# Minibinder substitutions at the surface of a 3-hydroxyacyl-CoA dehydrogenase

The target was a 3-hydroxyacyl-CoA dehydrogenase from Microbacteriaceae.

Target sequence: MRSERPAPFSLRPDPEPLLINLARGYLETMAGAREPEQLARWLSDGAYRRLLKRVVLASRARAVTKRAAVMPTIIVDRVIVTEPNEGVIEAVVILHSRVRTRAVAVRLEGRGDRWRASAINVM

Starting binder: MSELLERLFELNSEDFEELVESMSKEKALELAEEIKKRFPDPDEREDALAALLIMYRISEAHKEAQQ

Co-folded model of the target and the binder:
């Protein structure tokens, strides 16, 4: 069964700019170049808690290998978006760096007139 | 064990579309088992499985659009 889409006059903004900003910001936080609390307003509490845990682990891995935190150069290739249910967005953002391509999977859920990410992870 | 996961992480836009178009239910289940083995921490495992589920659903939507 397909859910109906909202009317064209939906109050929620186009999710694509948010998806791009979240995916870029996610990679930057994992690299140690962005404070994770800068993303907090767009994440559910659970997603934010899990992000903090991953940031700590990434920081420990960099310390073990004596790698410095460096702002990555990231080029956004494309965003692939679906709406499995009304008020739910599932997407993959494809991003390139100098060393490899990354895919960031994001689930957004509507909260009133805003989107919040309930899941975000790099592939 | 991790060859499938490594292929997933070597994506570019063309490779990603091929992976998404070729993602079968059987392949998705195989990747899920690899994730369970690779990520013993429950939170890391849940995030990885959610990402896989999202990719699988996108693959299914692409197949329907092509029909």
């Amino acid at each position: 069964m397909r859910s109906e889409r909202p009317a064209p006059f939906s109050l929620r903004p186009d999710p694509e700019p948010l998806l791009i900003n979240l995916a870029r910001g996610y990679l930057e936080t994992m690299a140690g170049a962005r404070e994770p609390e800068q993303l907090a307003r767009w994440l559910s509490d659970g997603a934010y808690r899990r992000l903090l845990k991953r940031v700590v682990l990434a920081s420990r891995a960099r310390a073990v290998t004596k790698r410095a935190a460096v702002m990555p150069t990231i080029i956004v290739d494309r965003v692939i978006v679906t709406e499995p249910n009304e008020g739910v967005i599932e997407a993959v953002v494809i991003l390139h760096s100098r060393v490899r391509t990354r895919a960031v999977a994001v689930r957004l859920e509507g909260r009133g007139d805003r989107w919040r990410a309930s899941a975000i992870n790099v592939m | 064990m991790s060859e499938l996961l490594e292929r997933l992480f070597e994506l570019n836009s063309e490779d990603f579309e091929e992976l998404v178009e070729s993602m079968s239910k059987e392949k998705a289940l195989e990747l899920a088992e690899e994730i369970k083995k690779r990520f013993p921490d429950p939170d890391e495992r849940e995030d990885a499985l959610a990402a896989l589920l999202i990719m699988y659903r996108i693959s299914e939507a692409h197949k329907e659009a092509q029909q």

All structures and binding outcomes were computed, not measured.

## Helix 4 against the target's strands

A51Q scored below the starting design, which remained the reference. Binder Ala51, in helix 4, had packed against target Met123. The mutant could not be placed reliably, and the longer side chain may not have fitted.

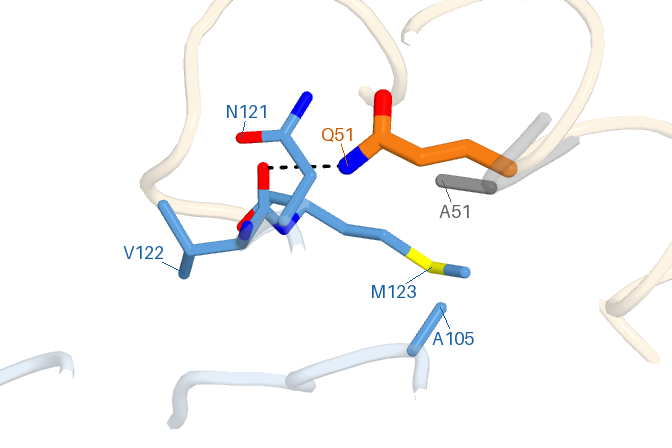
A51Q near target Asn121, Val122 and Met123, with the old side chain gray, the new one orange and target residues blue. Throughout, dashed lines are the polar contacts of just the one model drawn; the discussion ignores those that don't recur across predictions.

E44D+I58V greatly improved predicted binding and became the reference. Binder Ile58 had lain on target Ala91 and Val92, while Val58 also reached Ile80, Thr82 and Glu90. Binder position 44 lost a faint contact with target Leu57. The smaller valine may have seated the helix better, although neither substitution was tested alone.

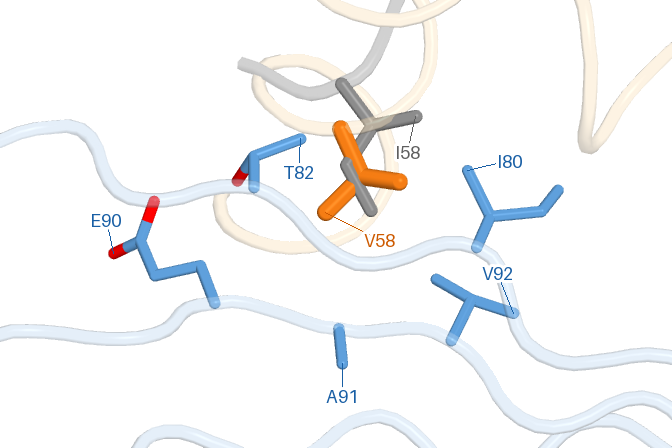
I58V with target Ile80, Thr82, Glu90, Ala91 and Val92.

S2L+A48E scored far below the reference and gave no dependable complex. Binder Ser2 had only grazed target Arg102 and Val122, and binder Ala48 had grazed target Asn121. Either larger side chain could have caused crowding.

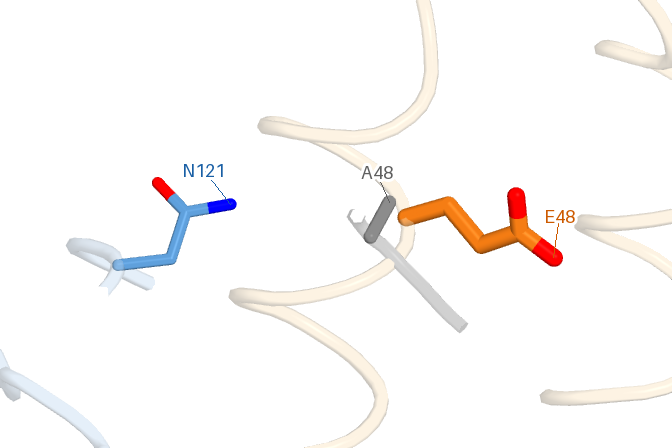
A48E beside target Asn121, with the mutant overlaid on the earlier pose.

## Helix 2 near target Asp77 and Arg78

E21K was expected to help and was carried forward. Binder Glu21 had formed a salt bridge with target Arg78, whereas Lys21 rested on target Ile80. The binder shifted, and its Val20 also met Ile80. This added hydrophobic packing may have outweighed the lost charge pair.

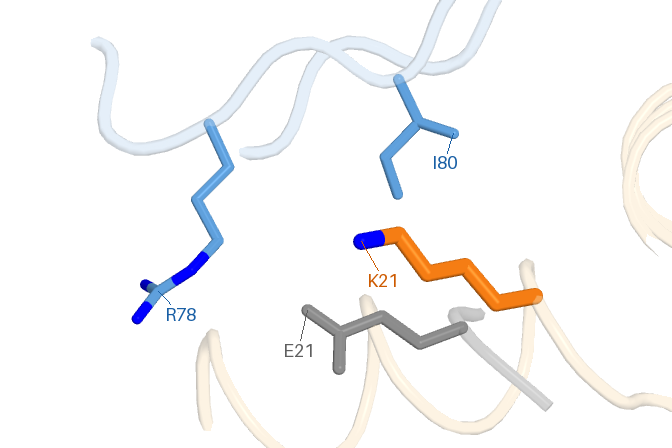
E21K with target Arg78 and Ile80.

F16L+E17I left predicted binding essentially unchanged and was not kept. Like Phe16, binder Leu16 covered target Thr101 and Ala103, but it exchanged Ile94 for Arg102. Binder Ile17 gave up the glutamate's salt bridge to target Arg78 and packed against Arg78 and Ile94, which perhaps compensated.

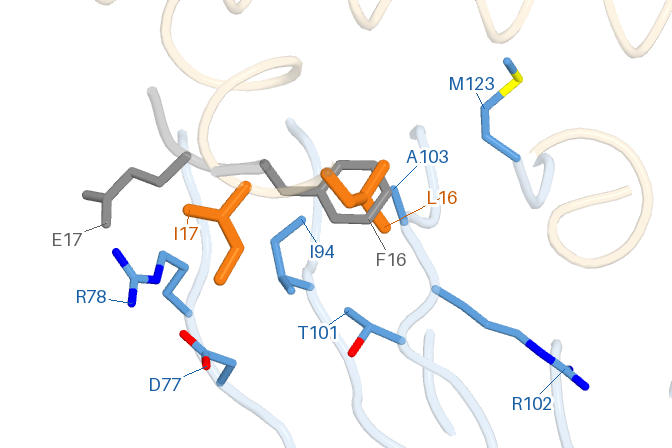
F16L+E17I with target Arg78, Ile94, Thr101, Arg102 and Ala103.

With E14P+E17R, predicted binding was reduced. Binder Arg17 paired with target Asp77 and hydrogen-bonded to His96, but put a positive charge beside Arg78. The pose moved, and binder Ser13 lost its hold on target Asp77. Binder Pro14 lacked the glutamate's slight contact with target Arg78 and may also have disturbed helix 2.

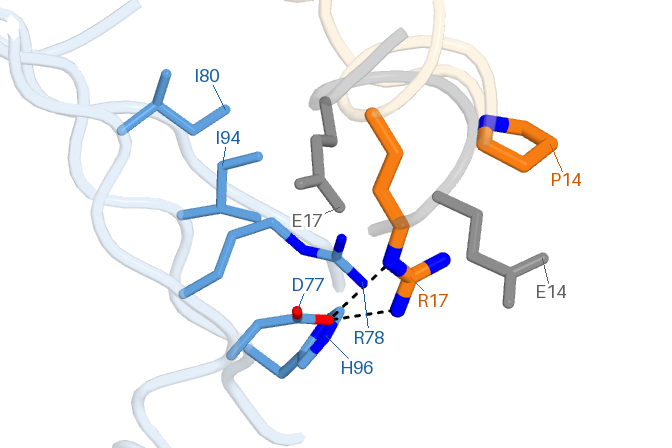
E14P+E17R with target Asp77, Arg78 and His96.

S13A was expected to hurt. The hydroxyl of binder Ser13 had hydrogen-bonded to target Asp77 and His96, while alanine merely brushed His96 and Thr101. The binder shifted and its distant Asp47 lost hydrogen bonds, suggesting that the serine helped fix the whole pose.

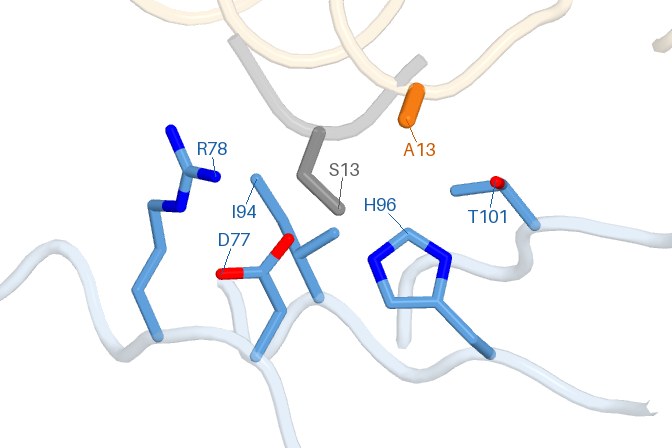
S13A with target Asp77, His96 and Thr101.

## Helices 4 and 1

I54V+V58W scored far below the reference, with no reliable pose. Binder Ile54 had packed on target Ala105, and binder Val58 on target Glu90, Ala91 and Val92. Tryptophan was probably too bulky for this strand surface, though shortening residue 54 may have contributed.

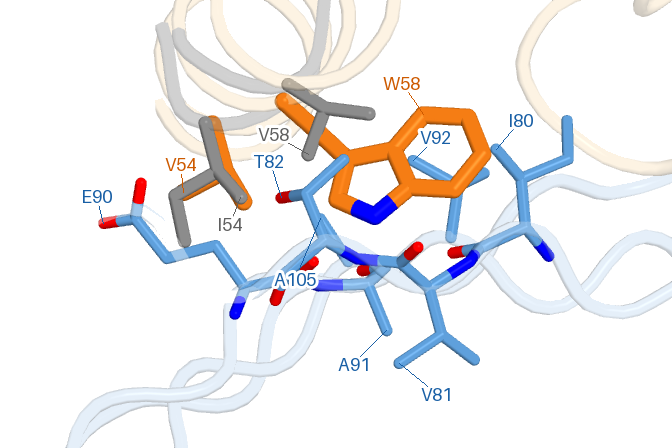
I54V+V58W near target Glu90, Ala91, Val92 and Ala105, with the mutant overlaid on the earlier pose.

F9N improved predicted binding and became the reference. In helix 1, binder Phe9 had packed against target Met123, whereas Asn9 hydrogen-bonded to Arg100 in a target loop. A small polar amide apparently suited this position better than an aromatic ring.

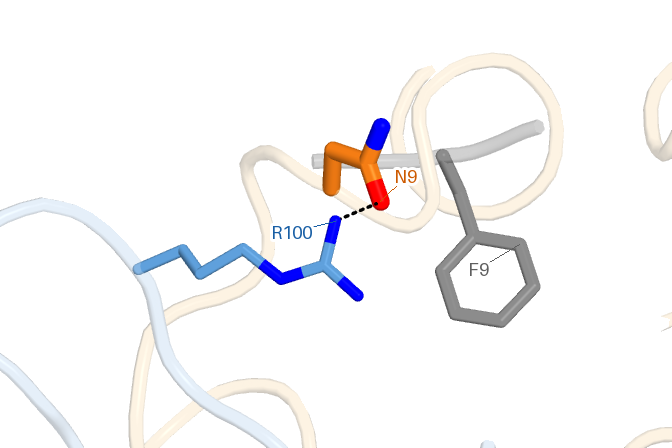
F9N beside target Arg100, with the old binder overlaid on the new pose.

D47M+A61Y scored below the reference. Binder Asp47 had hydrogen-bonded to target Tyr26, Asn121 and the Val122 backbone, and formed a salt bridge with Arg54. Methionine kept only packing against Arg54 and Asn121. Binder Tyr61 added target Pro84 to the alanine's Thr82 contact, which seemingly did not offset the polar losses.

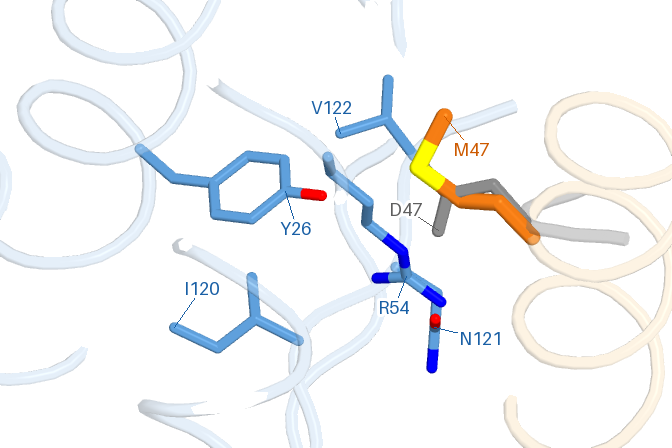
D47M with target Tyr26, Arg54, Asn121 and Val122.

## The middle of helix 2

E17Q sharply reduced predicted binding. Binder Glu17 had packed on target Arg78 and Ile80 and paired with the arginine's charge, but glutamine hardly reached Arg78. Since isoleucine had been tolerated alongside F16L, the position may need either a salt bridge or good hydrophobic packing, and glutamine supplied neither.

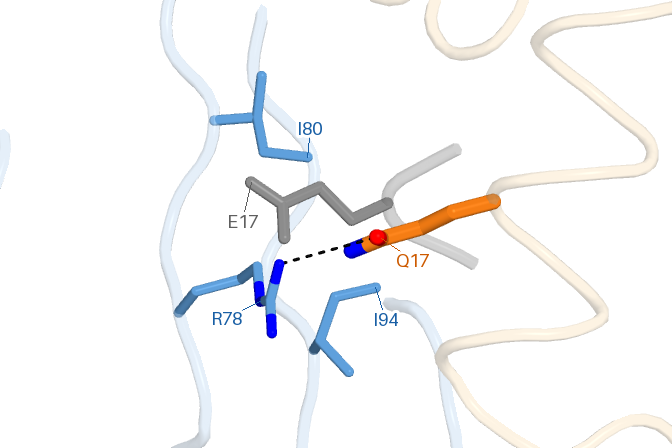
E17Q with target Arg78, Ile80 and Ile94.

F16E was expected to hurt severely. Binder Phe16 had covered target Ile94, Thr101 and Ala103, while glutamate made only a hydrogen bond to the Ala103 backbone. The pose shifted and binder Ser13 left target Asp77. A charge was probably costly on this largely nonpolar patch.

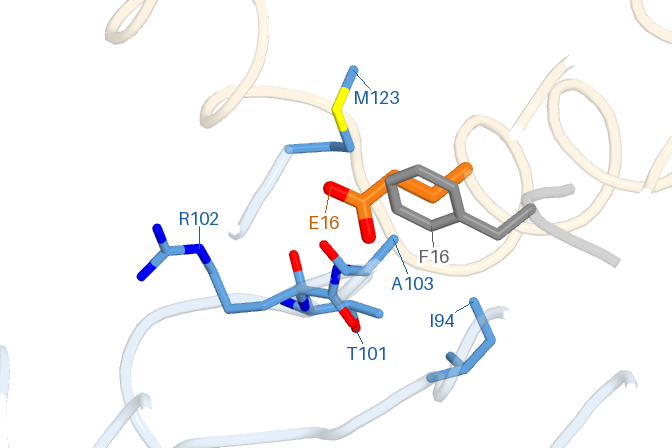
F16E with target Ile94, Thr101 and Ala103.

## Helix 4, helix 3 and the loop after helix 1

D47Y+R57Q scored far below the reference. Like methionine, binder Tyr47 packed on target Arg54 and Asn121 without the aspartate's polar bonds. Binder Gln57 still touched target Glu90 but lost the arginine's salt bridge to it. Both losses may have mattered, despite the removal of a like charge near target Arg107.

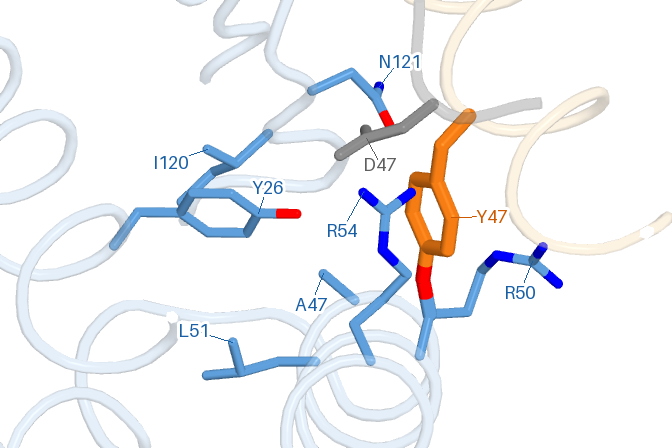
D47Y with target Tyr26, Arg50, Arg54 and Asn121.

For I35L, predicted binding was strongly reduced. Binder Ile35, in helix 3, had scarcely touched target Met123, and leucine made no stable contact. Binder Leu11, Asp44 and Asp47 lost polar bonds to the target. The local contacts did not explain so large an effect, which may have arisen from altered packing within the binder.

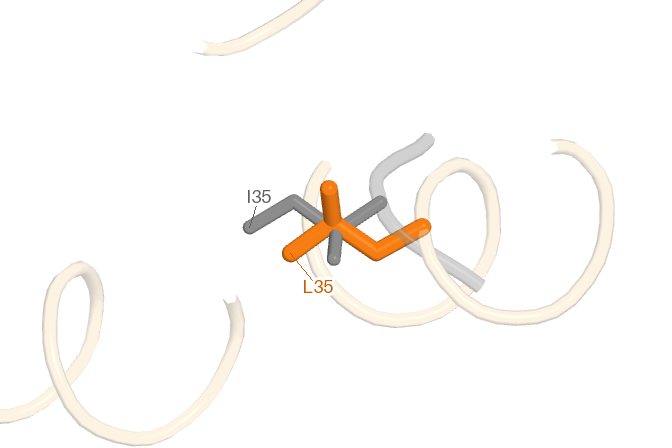
I35L, with the old binder overlaid on the new pose and no target residue near enough to draw.

L11M+D43V scored above the reference and replaced it. Binder Val43 lay against target Leu57, as aspartate had, presumably a better nonpolar match. Binder Met11 lost the leucine's backbone hydrogen bond to target Thr101. Binder Asp44 and Asp47 also lost their salt bridges to target Arg54, so the contacts explained the gain only partly, and neither substitution could be credited alone.

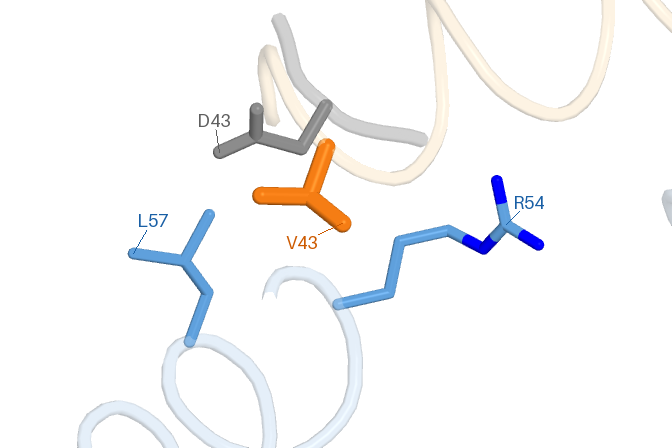
D43V with target Arg54 and Leu57.

A51M was expected to hurt greatly. Binder Ala51 had sat against target Asn121 and Val122, whereas methionine spread over Ala103, Val104, Ala105, Asn121 and Met123. Binder Asp47 lost its hydrogen bond to target Tyr26. As with glutamine, the added bulk probably kept the helix from seating closely.

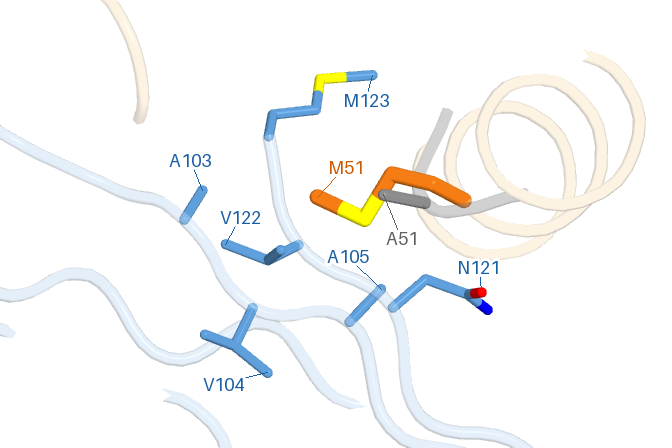
A51M with target Ala103, Val104, Ala105, Asn121, Val122 and Met123.

## Peripheral positions and the hydrophobic face

E3T+F39Y scored about level with the reference and was not adopted. Neither binder Glu3 nor Phe39 had made lasting target contacts. Thr3 made none either, and Tyr39 only skimmed target Arg100 and Met123.

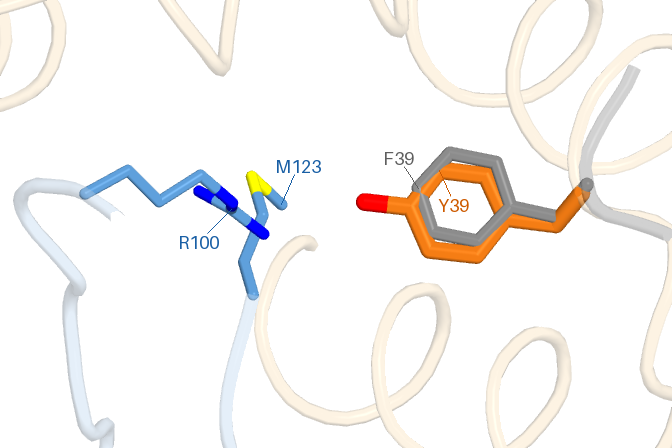
F39Y near target Arg100 and Met123.

F16L+E64R made no appreciable difference to predicted binding and was set aside. Binder Leu16 retained the phenylalanine's contacts with target Ile94 and Thr101, though not Ala103, while binder position 64 stayed clear of the target. An aromatic ring again appeared dispensable at position 16.

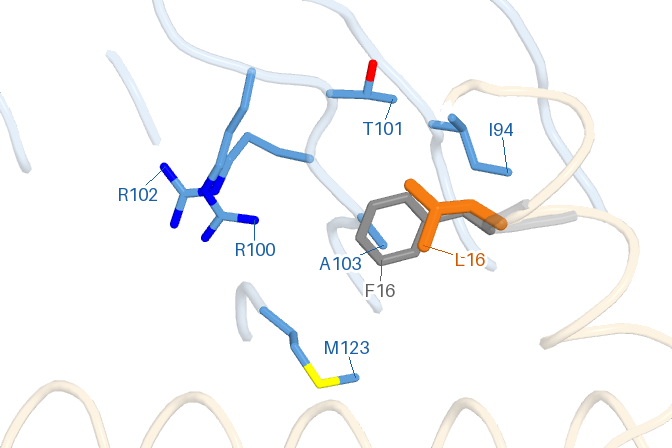
F16L with target Ile94, Thr101 and Ala103.

E14L+M55P scored far below the reference. Binder Met55 had packed on target Val92 and Met123, whereas proline met Ala105 and Met123. Binder Leu14 lost the glutamate's marginal contact with target Arg78. The pose moved and binder Ser13 lost its bond to target Asp77. Proline probably distorted helix 4, although it was not tested alone.

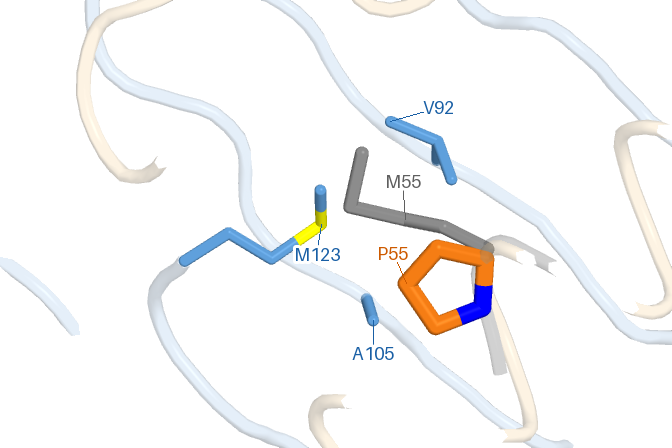
M55P with target Val92, Ala105 and Met123.

## What the predictions favored

The best design carried F9N+L11M+E21K+D43V+E44D+I58V. It scored far above the starting design, and its interface was predicted with confidence.

Final binder: MSELLERLNEMNSEDFEELVKSMSKEKALELAEEIKKRFPDPVDREDALAALLIMYRVSEAHKEAQQ

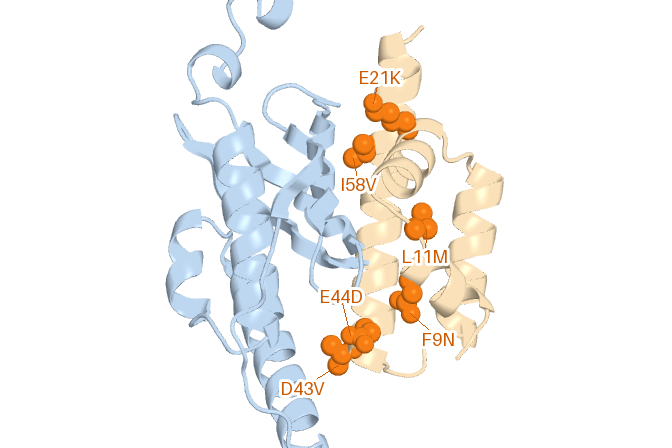
The final complex, with the target pale blue, the binder pale orange and side chains that differ from the start as orange spheres.

On the target's strands, the predictions favored nonpolar side chains of suitable size. These were phenylalanine or leucine at binder position 16 over target Ile94 and Thr101, alanine at binder 51 against target Asn121 and Val122, and valine at binder 58 over target Glu90 to Val92. Binder Ile54 and Met55 completed this face, and binder Lys21 added packing on target Ile80.

Around this face, they favored polar partners: binder Ser13 for target Asp77 and His96, binder Glu17 for target Arg78, and binder Asn9 for target Arg100. Paired substitutions gave less direct support for binder Asp47 at target Tyr26, Asn121 and Val122, binder Arg57 at target Glu90, and binder Val43 at target Leu57.

The predictions argued against added bulk at binder position 51, glutamate at 16, glutamine at 17, alanine at 13 and leucine at 35. With less certainty, they also disfavored tryptophan at 58, arginine at 17 and proline within the contacting helices.